The target is a sulfurtransferase from Gammaproteobacteria.

Target sequence: MGIEEPRDGGSRRPSTQPSTNTTVIDVDKDGFLRDFRTWSPDAAASIAAMERITLSARHWEVINLVRQYYDDFRVSPPTRVLAKLVAEKLGTDKGRSIYLMQLFTAKYARNVSKIAGLPKPTGCD

Starting binder sequence: GFQDLVDEFYDLFDDYNEAAQNDNYKEASKLVKKIEKALNKMIKAPGSKADLKAVEEGKSEFELLKKLHADMLAEAAQ

Co-folded model of the target and the binder:
């Protein structure tokens, strides 16, 4: 682990690990990770903070569920799929839109995928 | 029946979320008004104690939606 990278070109972070949460996270203009493989729980917390979200256990169970969904299906779940997935796996009360909006804001499917280090959800964007 | 009104109310939340996710702020704001109208239909349809509880839950959830919508609009205006 170390922070001694910036001078030697773009992919220089010999980074095996960041040392603090002040490490800059490399996101695109929409806030999505540019390099998917750089995701970590610390990266998730940093991305969430850009959206003014502090991650709690209730956030993490949704994030982990969405990451598992991506592992299975290789797509980020769209809004209605996410709500149904949460309802099926975590209980119908947690699959309600207003519950998810309180955790992840009005744009909850987009924000969940962003925080989970996944691509922007496909759908009728 | 009363349950059809409840289903209409909550189905509109799904439409709202889709509009909000796609940054369709004008459409999202129209949907807030439609959700309010759907809530008013539930309020005007007197019924059982369970129906009245669903109305109170809907009122509370609509207040939360309005706050979250206002927050989203404020962030978009930055």
């Amino acid at each position: 682990m170390g922070i001694e990278e910036p001078r030697d070109g773009g992919s220089r972070r010999p980074s095996t690990q960041p040392s603090t949460n002040t490490t800059v996270i490399d996101v695109d203009k929409d806030g999505f990770l540019r390099d998917f493989r750089t995701w970590s729980p610390d990266a998730a917390a940093s991305i969430a903070a850009m959206e003014r979200i502090t991650l709690s256990a209730r956030h993490w169970e949704v994030i982990n569920l969405v990451r598992q969904y991506y592992d299975d299906f290789r797509v980020s779940p769209p809004t209605r799929v996410l709500a149904k997935l949460v309802a099926e796996k975590l209980g119908t009360d947690k699959g309600r839109s207003i519950y998810l909006m309180q955790l992840f804001t009005a744009k909850y499917a987009r924000n969940v995928s962003k925080i989970a280090g996944l691509p922007k959800p496909t759908g009728c964007d | 029946g009363f349950q059809d009104l409840v289903d209409e109310f909550y189905d509109l939340f799904d439409d709202y979320n889709e509009a909000a996710q796609n940054d369709n702020y004008k459409e999202a704001s129209k949907l807030v008004k439609k959700i309010e109208k759907a809530l008013n239909k539930m309020i005007k349809a007197p019924g059982s104690k369970a129906d009245l509880k669903a109305v109170e839950e809907g009122k509370s959830e609509f207040e939360l939606l309005k706050k979250l919508h206002a927050d989203m609009l404020a962030e978009a205006a930055q």

All structures and outcomes here are computed predictions, with no experimental check.

## Candidate 1: position 65

The first mutation changes binder leucine 65 to tryptophan. The leucine sits on helix 3 and rests against the target's Met101. The mutant is predicted to bind about as avidly as the starting binder, which remains the working design. Trp65 keeps that contact and also reaches the target's Ile98, so there seems to be room for a large ring but no reward for it.

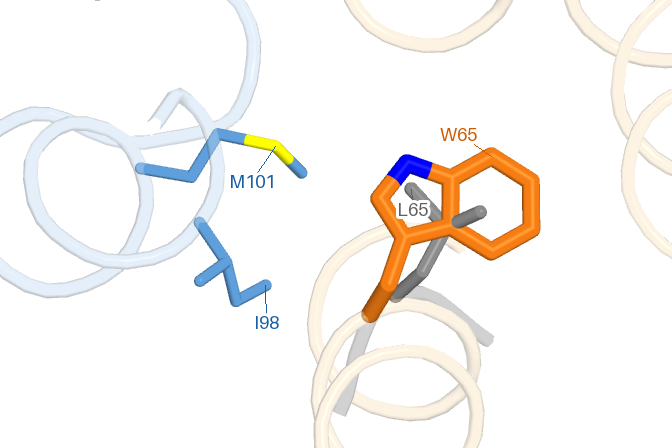
Leucine 65 to tryptophan, with the old side chain in gray, the new one in orange, and target residues Ile98 and Met101 in blue. The close-ups each come from a single predicted structure, whose polar contacts are dashed; the text goes by what most predictions agree on, which may be fewer bonds.

## Candidate 2: position 21

On binder helix 1, Gln21 hydrogen-bonds to the target's Thr79 and, through its own backbone, to Arg110. Mutating glutamine 21 to threonine seems inconsequential for predicted binding, and the change is set aside. Thr21 gives up Thr79 but keeps the backbone bond and leans on Arg110, while binder Asn17 loses its bond to target Ser97. These changes may simply cancel.

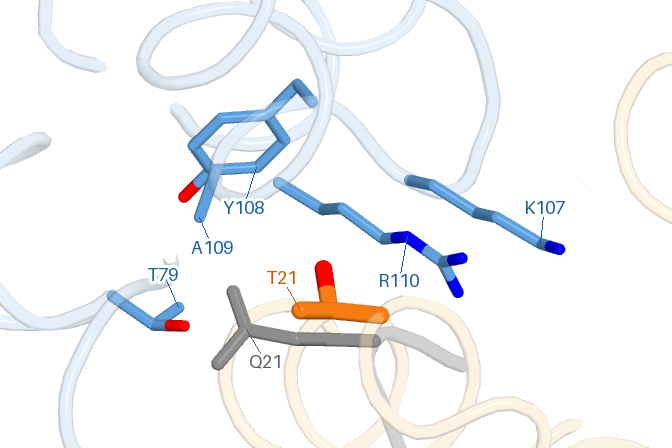
Glutamine 21 to threonine, with target residues including Thr79 and Arg110.

## Candidate 3: position 21

Changing glutamine 21 to isoleucine removes the amide that bonds to the target's Thr79. In the modelled complex, this variant binds about as favorably as the working design, so glutamine stays. Ile21 lies against target Arg110 and Cys124, and binder Glu18 forms a salt bridge with target Arg80. The new contacts apparently do no more than replace those lost.

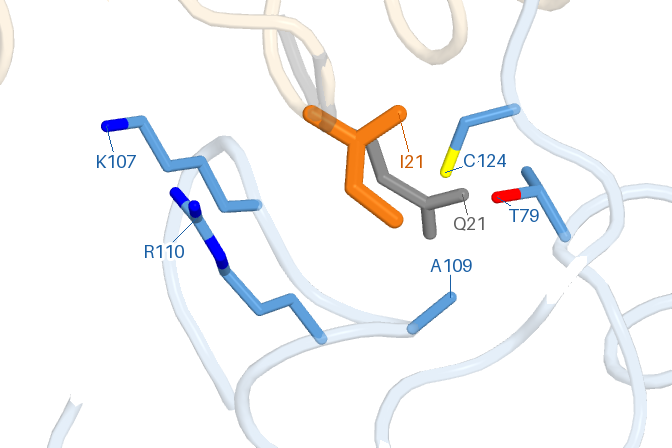
Glutamine 21 to isoleucine, with target residues including Thr79, Arg110 and Cys124.

## Candidate 4: position 20

Next comes alanine 20 to leucine, on helix 1, where the alanine's methyl group touches Ala106 in a target loop. In the prediction, this looks like a far worse binder than the working design. Leu20 still meets Ala106, but binder Tyr16 loses touch with that residue, and binder Met72 with target Lys107. The larger side chain probably wedges the loop away from the binder.

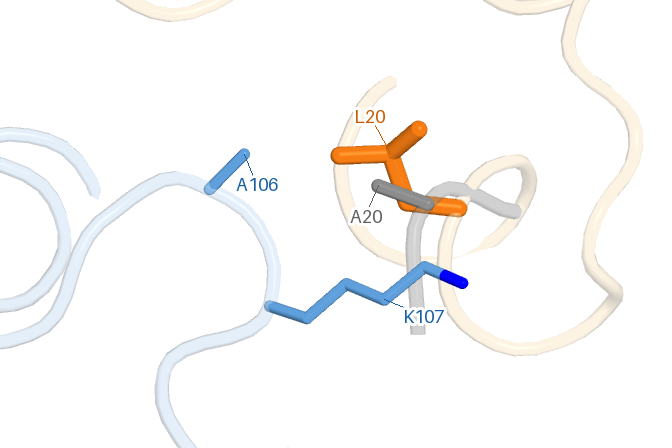
Alanine 20 to leucine, with target Ala106 and Lys107.

## Candidate 5: position 23

Asp23, in the loop after the binder's first helix, forms salt bridges with the target's Lys107 and Arg110. Mutating aspartate 23 to lysine pushes predicted binding downward. Lys23 finds no lasting partner, and binder Gln21 loses its backbone bond to Arg110. The likely cause is charge reversal, which turns attraction to this positive patch into repulsion.

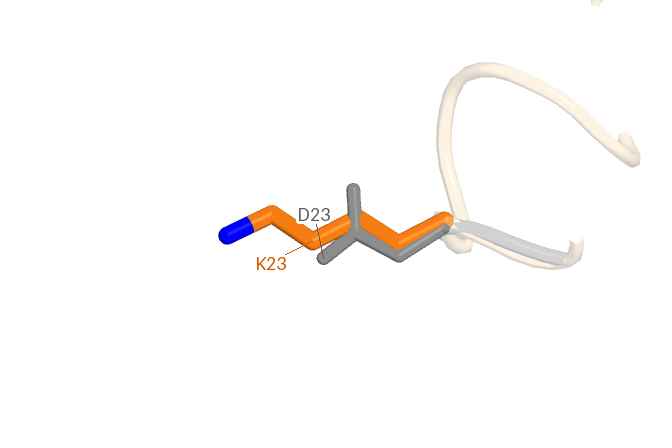
Aspartate 23 to lysine, with the old binder overlaid on the new pose and no target residue near enough to draw.

## Candidate 6: position 20

Alanine 20 to glutamate puts a long, charged side chain where a methyl group meets the target's Ala106. The computed binding outlook is strongly negative relative to the working design. Glu20 touches Ala106 and hydrogen-bonds to the backbone of target Lys107, but binder Asp23 loses its salt bridge to target Arg110, and binder Tyr25 its bond to Lys107. As with leucine, bulk here appears to disturb the neighbors.

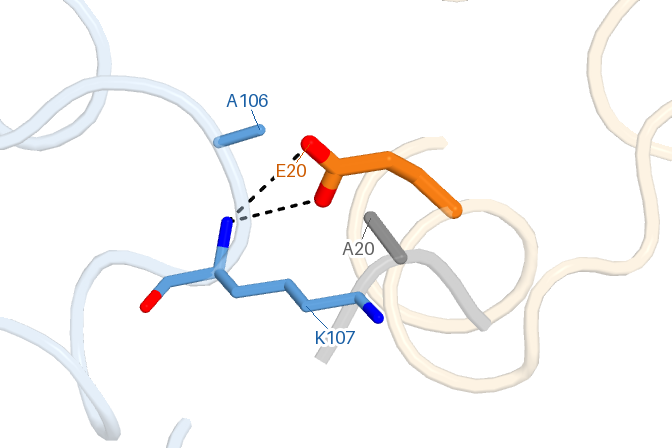
Alanine 20 to glutamate, with target Ala106 and Lys107.

## Candidate 7: position 21

Glutamine 21 to serine shortens the side chain that reaches the target's Thr79. This binder is expected to bind more avidly than the working design, and takes its place. Ser21 keeps the backbone bond to target Arg110 and nestles against it. Binder Asn17 shifts its hydrogen bond from target Ser97 to the backbone of Tyr108, and binder Tyr10 bonds to target Arg96. Since threonine and isoleucine bring no gain, being small and unbranched may be what suits this spot.

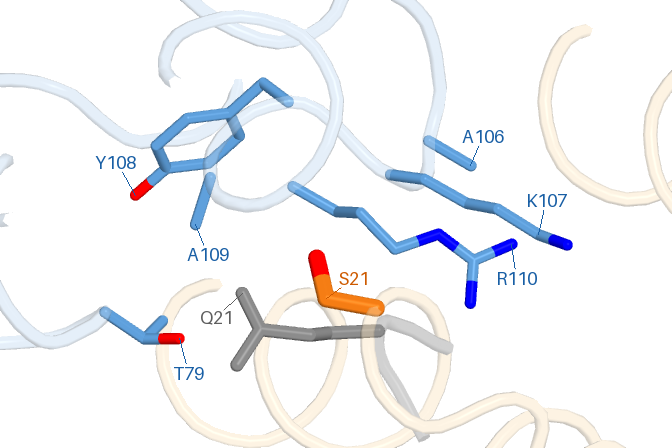
Glutamine 21 to serine, with target Thr79 and the stretch from Ala106 to Arg110.

## Candidate 8: position 72

Met72, on binder helix 3, lies across the target's Ala106 and Lys107. Placed in the working design, methionine 72 to threonine seems to make little difference to predicted binding, and it is not kept. The shorter Thr72 only grazes those residues, which suggests that this packing contributes little.

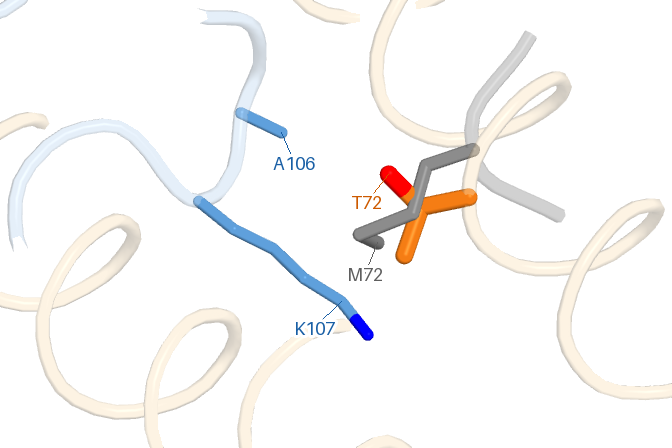
Methionine 72 to threonine, with target Ala106 and Lys107.

## Candidate 9: position 16

Tyrosine 16 to methionine replaces a helix 1 ring that rests on the target's Met101 and Ala106. In the modelled complex, the variant binds more favorably, so Met16 joins Ser21 in the working design. It touches only Met101, while binder Ala20 gains contact with target Lys107. Binder Leu64 and Met72 let go of target Gln102 and Ala106, respectively. A slimmer, flexible side chain may let helix 1 settle better against the target loop.

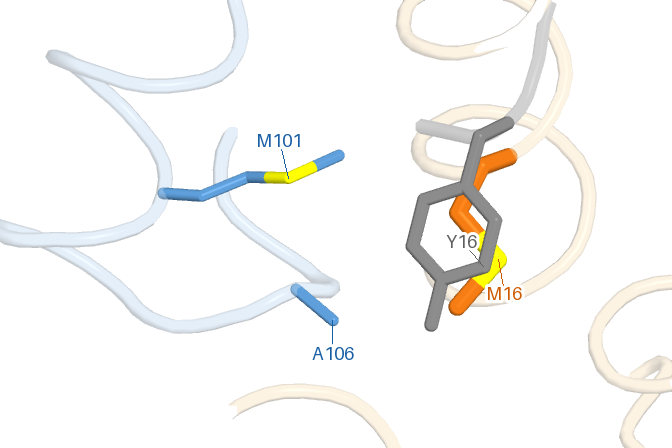
Tyrosine 16 to methionine, with target Met101 and Ala106.

## Candidate 10: position 61

Glu61, on binder helix 3, forms a salt bridge with the target's Arg96 and touches its Ile98. With glutamate 61 to aspartate, the predicted binder looks neither better nor worse, and the working design stands. Asp61 preserves the same interactions, so a shorter acidic side chain seems sufficient.

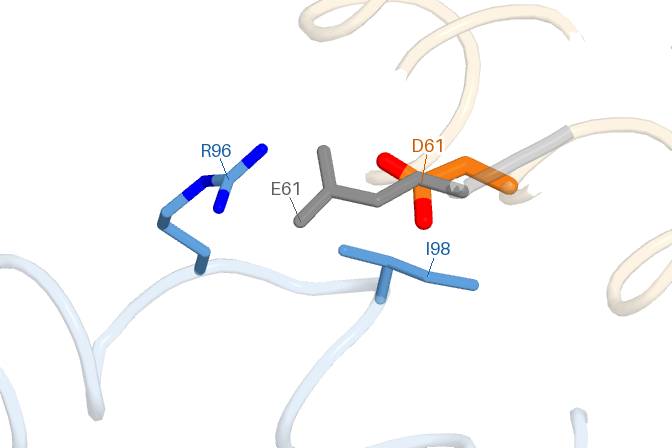
Glutamate 61 to aspartate, with target Arg96 and Ile98.

## Candidate 11: position 20

Binder Ala20 now sits against the target's Ala106 and Lys107. Mutating alanine 20 to isoleucine sends predicted binding sharply below that of the working design. The binder cannot be placed reliably on the target, so there are no new contacts to interpret. Taken with leucine and glutamate, the result suggests a space too tight for large side chains, whether oily or charged.

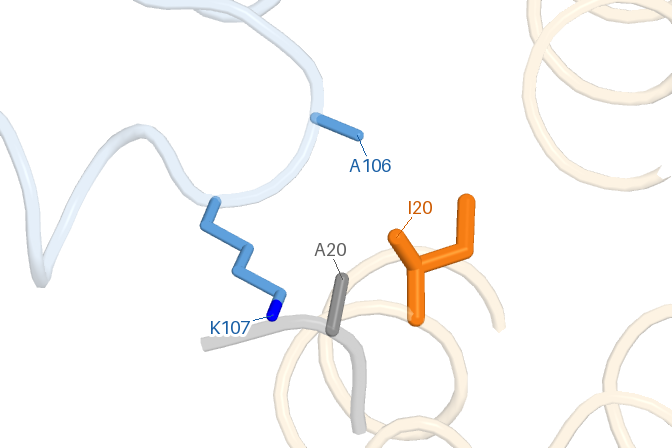
Alanine 20 to isoleucine, with target Ala106 and Lys107.

## Candidate 12: position 11

Aspartate 11 to threonine removes a charge from helix 1, at a residue that only brushes the target's Arg80. The computed binding outlook is neutral, and the working design keeps its aspartate. Thr11 has no persistent contact with the target, and presumably there is little to lose at this edge of the interface.

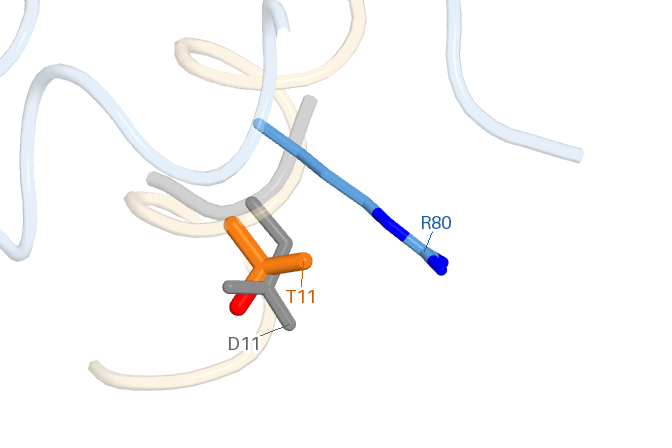
Aspartate 11 to threonine, with target Arg80.

## Candidate 13: position 13

Phe13, on binder helix 1, presses its ring against the target's Ile98. With phenylalanine 13 to leucine, the binder is predicted to bind far less avidly than the working design. No trustworthy arrangement of the complex emerges, so contacts cannot explain the drop. Leucine is also hydrophobic, which hints that the ring's size or flat shape matters, either against Ile98 or within the binder's own fold.

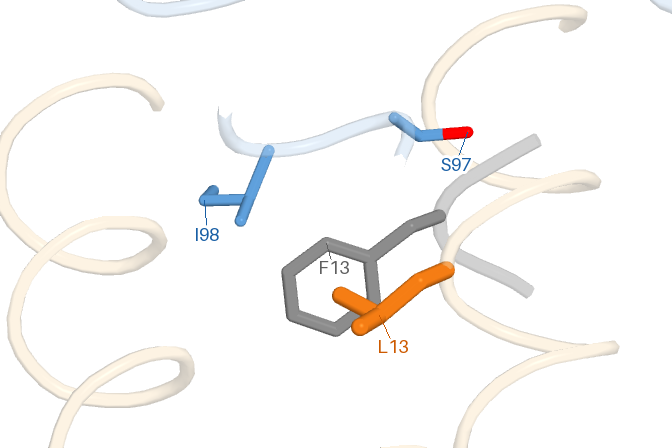
Phenylalanine 13 to leucine, with target Ser97 and Ile98.

## Candidate 14: position 21

In the working design, Ser21 hydrogen-bonds to the backbone of target Lys107 and Arg110 and rests against the latter. Serine 21 to asparagine seems unfavorable to predicted binding. Asn21 bonds to target Thr79 and Arg110, yet binder Asn17 trades its backbone partners, target Tyr108 and Ala109, for Thr79 and Ala106. Binder Met16 also leaves target Met101. The larger amide may satisfy itself at its neighbors' expense.

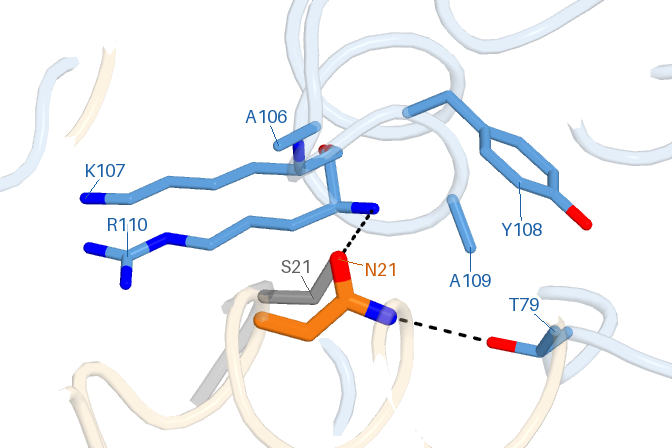
Serine 21 to asparagine, with target residues including Thr79, Lys107 and Arg110.

## Candidate 15: position 14

Asp14, on binder helix 1, lies against the target's Arg80 and hydrogen-bonds to its Ser97. In the modelled complex, the aspartate 14 to serine variant binds less favorably than the working design. Ser14 retains these contacts, so the cost may come from removing a negative charge beside the arginine. Shifts elsewhere could contribute, including the loss of binder Tyr10's bond to target Arg96.

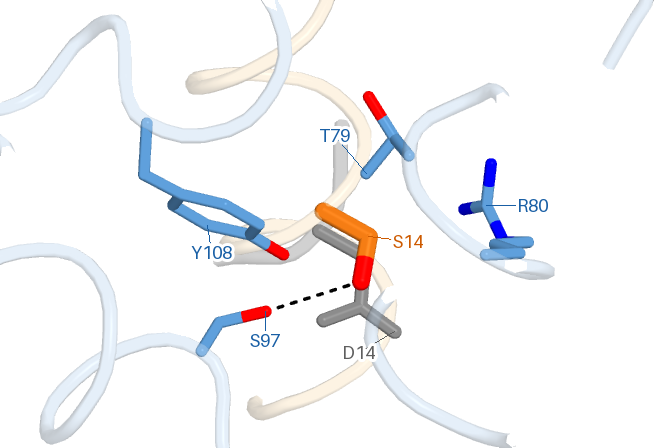
Aspartate 14 to serine, with target residues including Arg80 and Ser97.

## Candidate 16: position 17

Asparagine 17 to alanine trims a helix 1 residue that bonds to the backbone of target Tyr108 and Ala109 and touches Tyr108. The prediction makes this look like a better binder, and it becomes the working design. Ala17 stays against Tyr108, while binder Ser21 picks up a bond to the Ala109 backbone. Binder Met16 loses contact with target Met101. A buried amide must shed water, so its bonds may have offered little net benefit, and alanine also favors a helix.

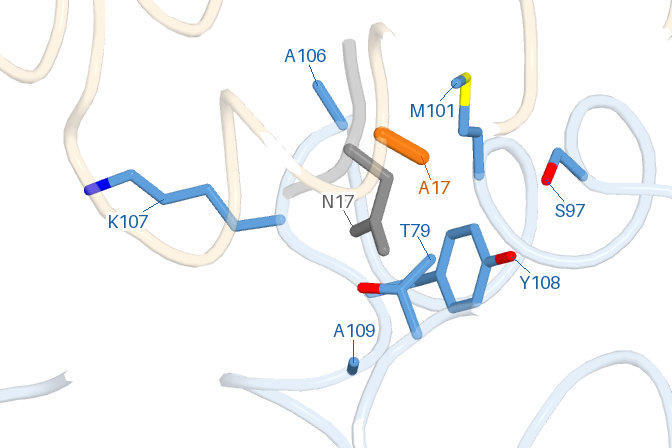
Asparagine 17 to alanine, with target residues including Tyr108 and Ala109.

## Candidate 17: position 10

Tyr10, on binder helix 1, now makes only glancing contact with the target's Arg96. For tyrosine 10 to aspartate, the computed binding outlook is neutral, leaving the working design unchanged. Asp10 forms a salt bridge with Arg96, perhaps adding little because binder Glu61 already pairs with that arginine.

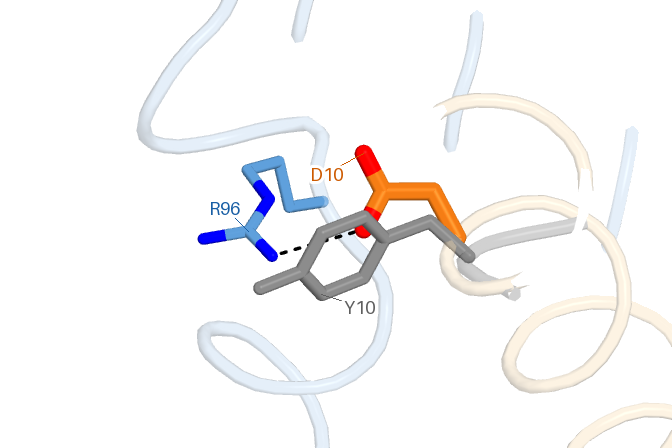
Tyrosine 10 to aspartate, with target Arg96.

## What this target wants

The best design overall combines glutamine 21 to serine, tyrosine 16 to methionine and asparagine 17 to alanine. It is predicted to bind far better than the starting binder, with a confidently modelled interface.

Final binder sequence: GFQDLVDEFYDLFDDMAEAASNDNYKEASKLVKKIEKALNKMIKAPGSKADLKAVEEGKSEFELLKKLHADMLAEAAQ

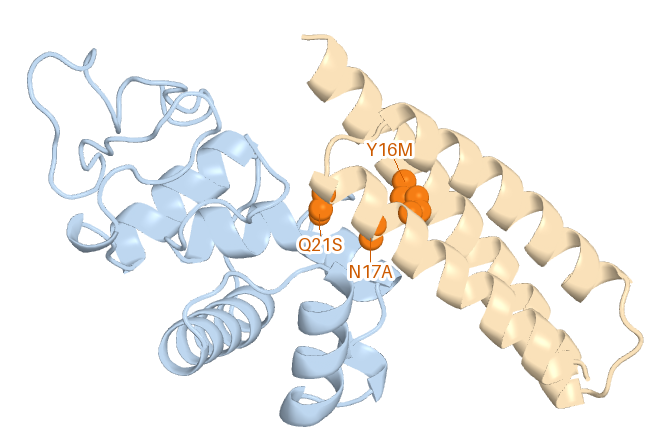
The final complex, with the target in pale blue, the binder in pale orange, and side chains that differ from the start as orange spheres.

The predictions favor small side chains where binder helix 1 meets the target's Ala106 to Arg110: alanine at 17 and 20, and serine at 21 to bond with the target backbone. Nearby, they prefer methionine to tyrosine at 16, although it has no steady target contact in the final complex. At 13 they favor the phenylalanine ring, which joins binder Leu64, Leu65 and Leu68 in covering the target's hydrophobic Ile98 and Met101.

They also favor acidic residues facing the target's positive charges, especially binder Asp14 beside target Arg80, and binder Asp23 beside target Lys107 and Arg110. Either acid serves at binder position 61, and positions 10, 11, 65 and 72 tolerate the substitutions tried.

Above all, the predictions argue against enlarging binder Ala20 or reducing Phe13 to leucine. They also disfavor a positive charge at 23, serine at 14, and asparagine in place of serine at 21.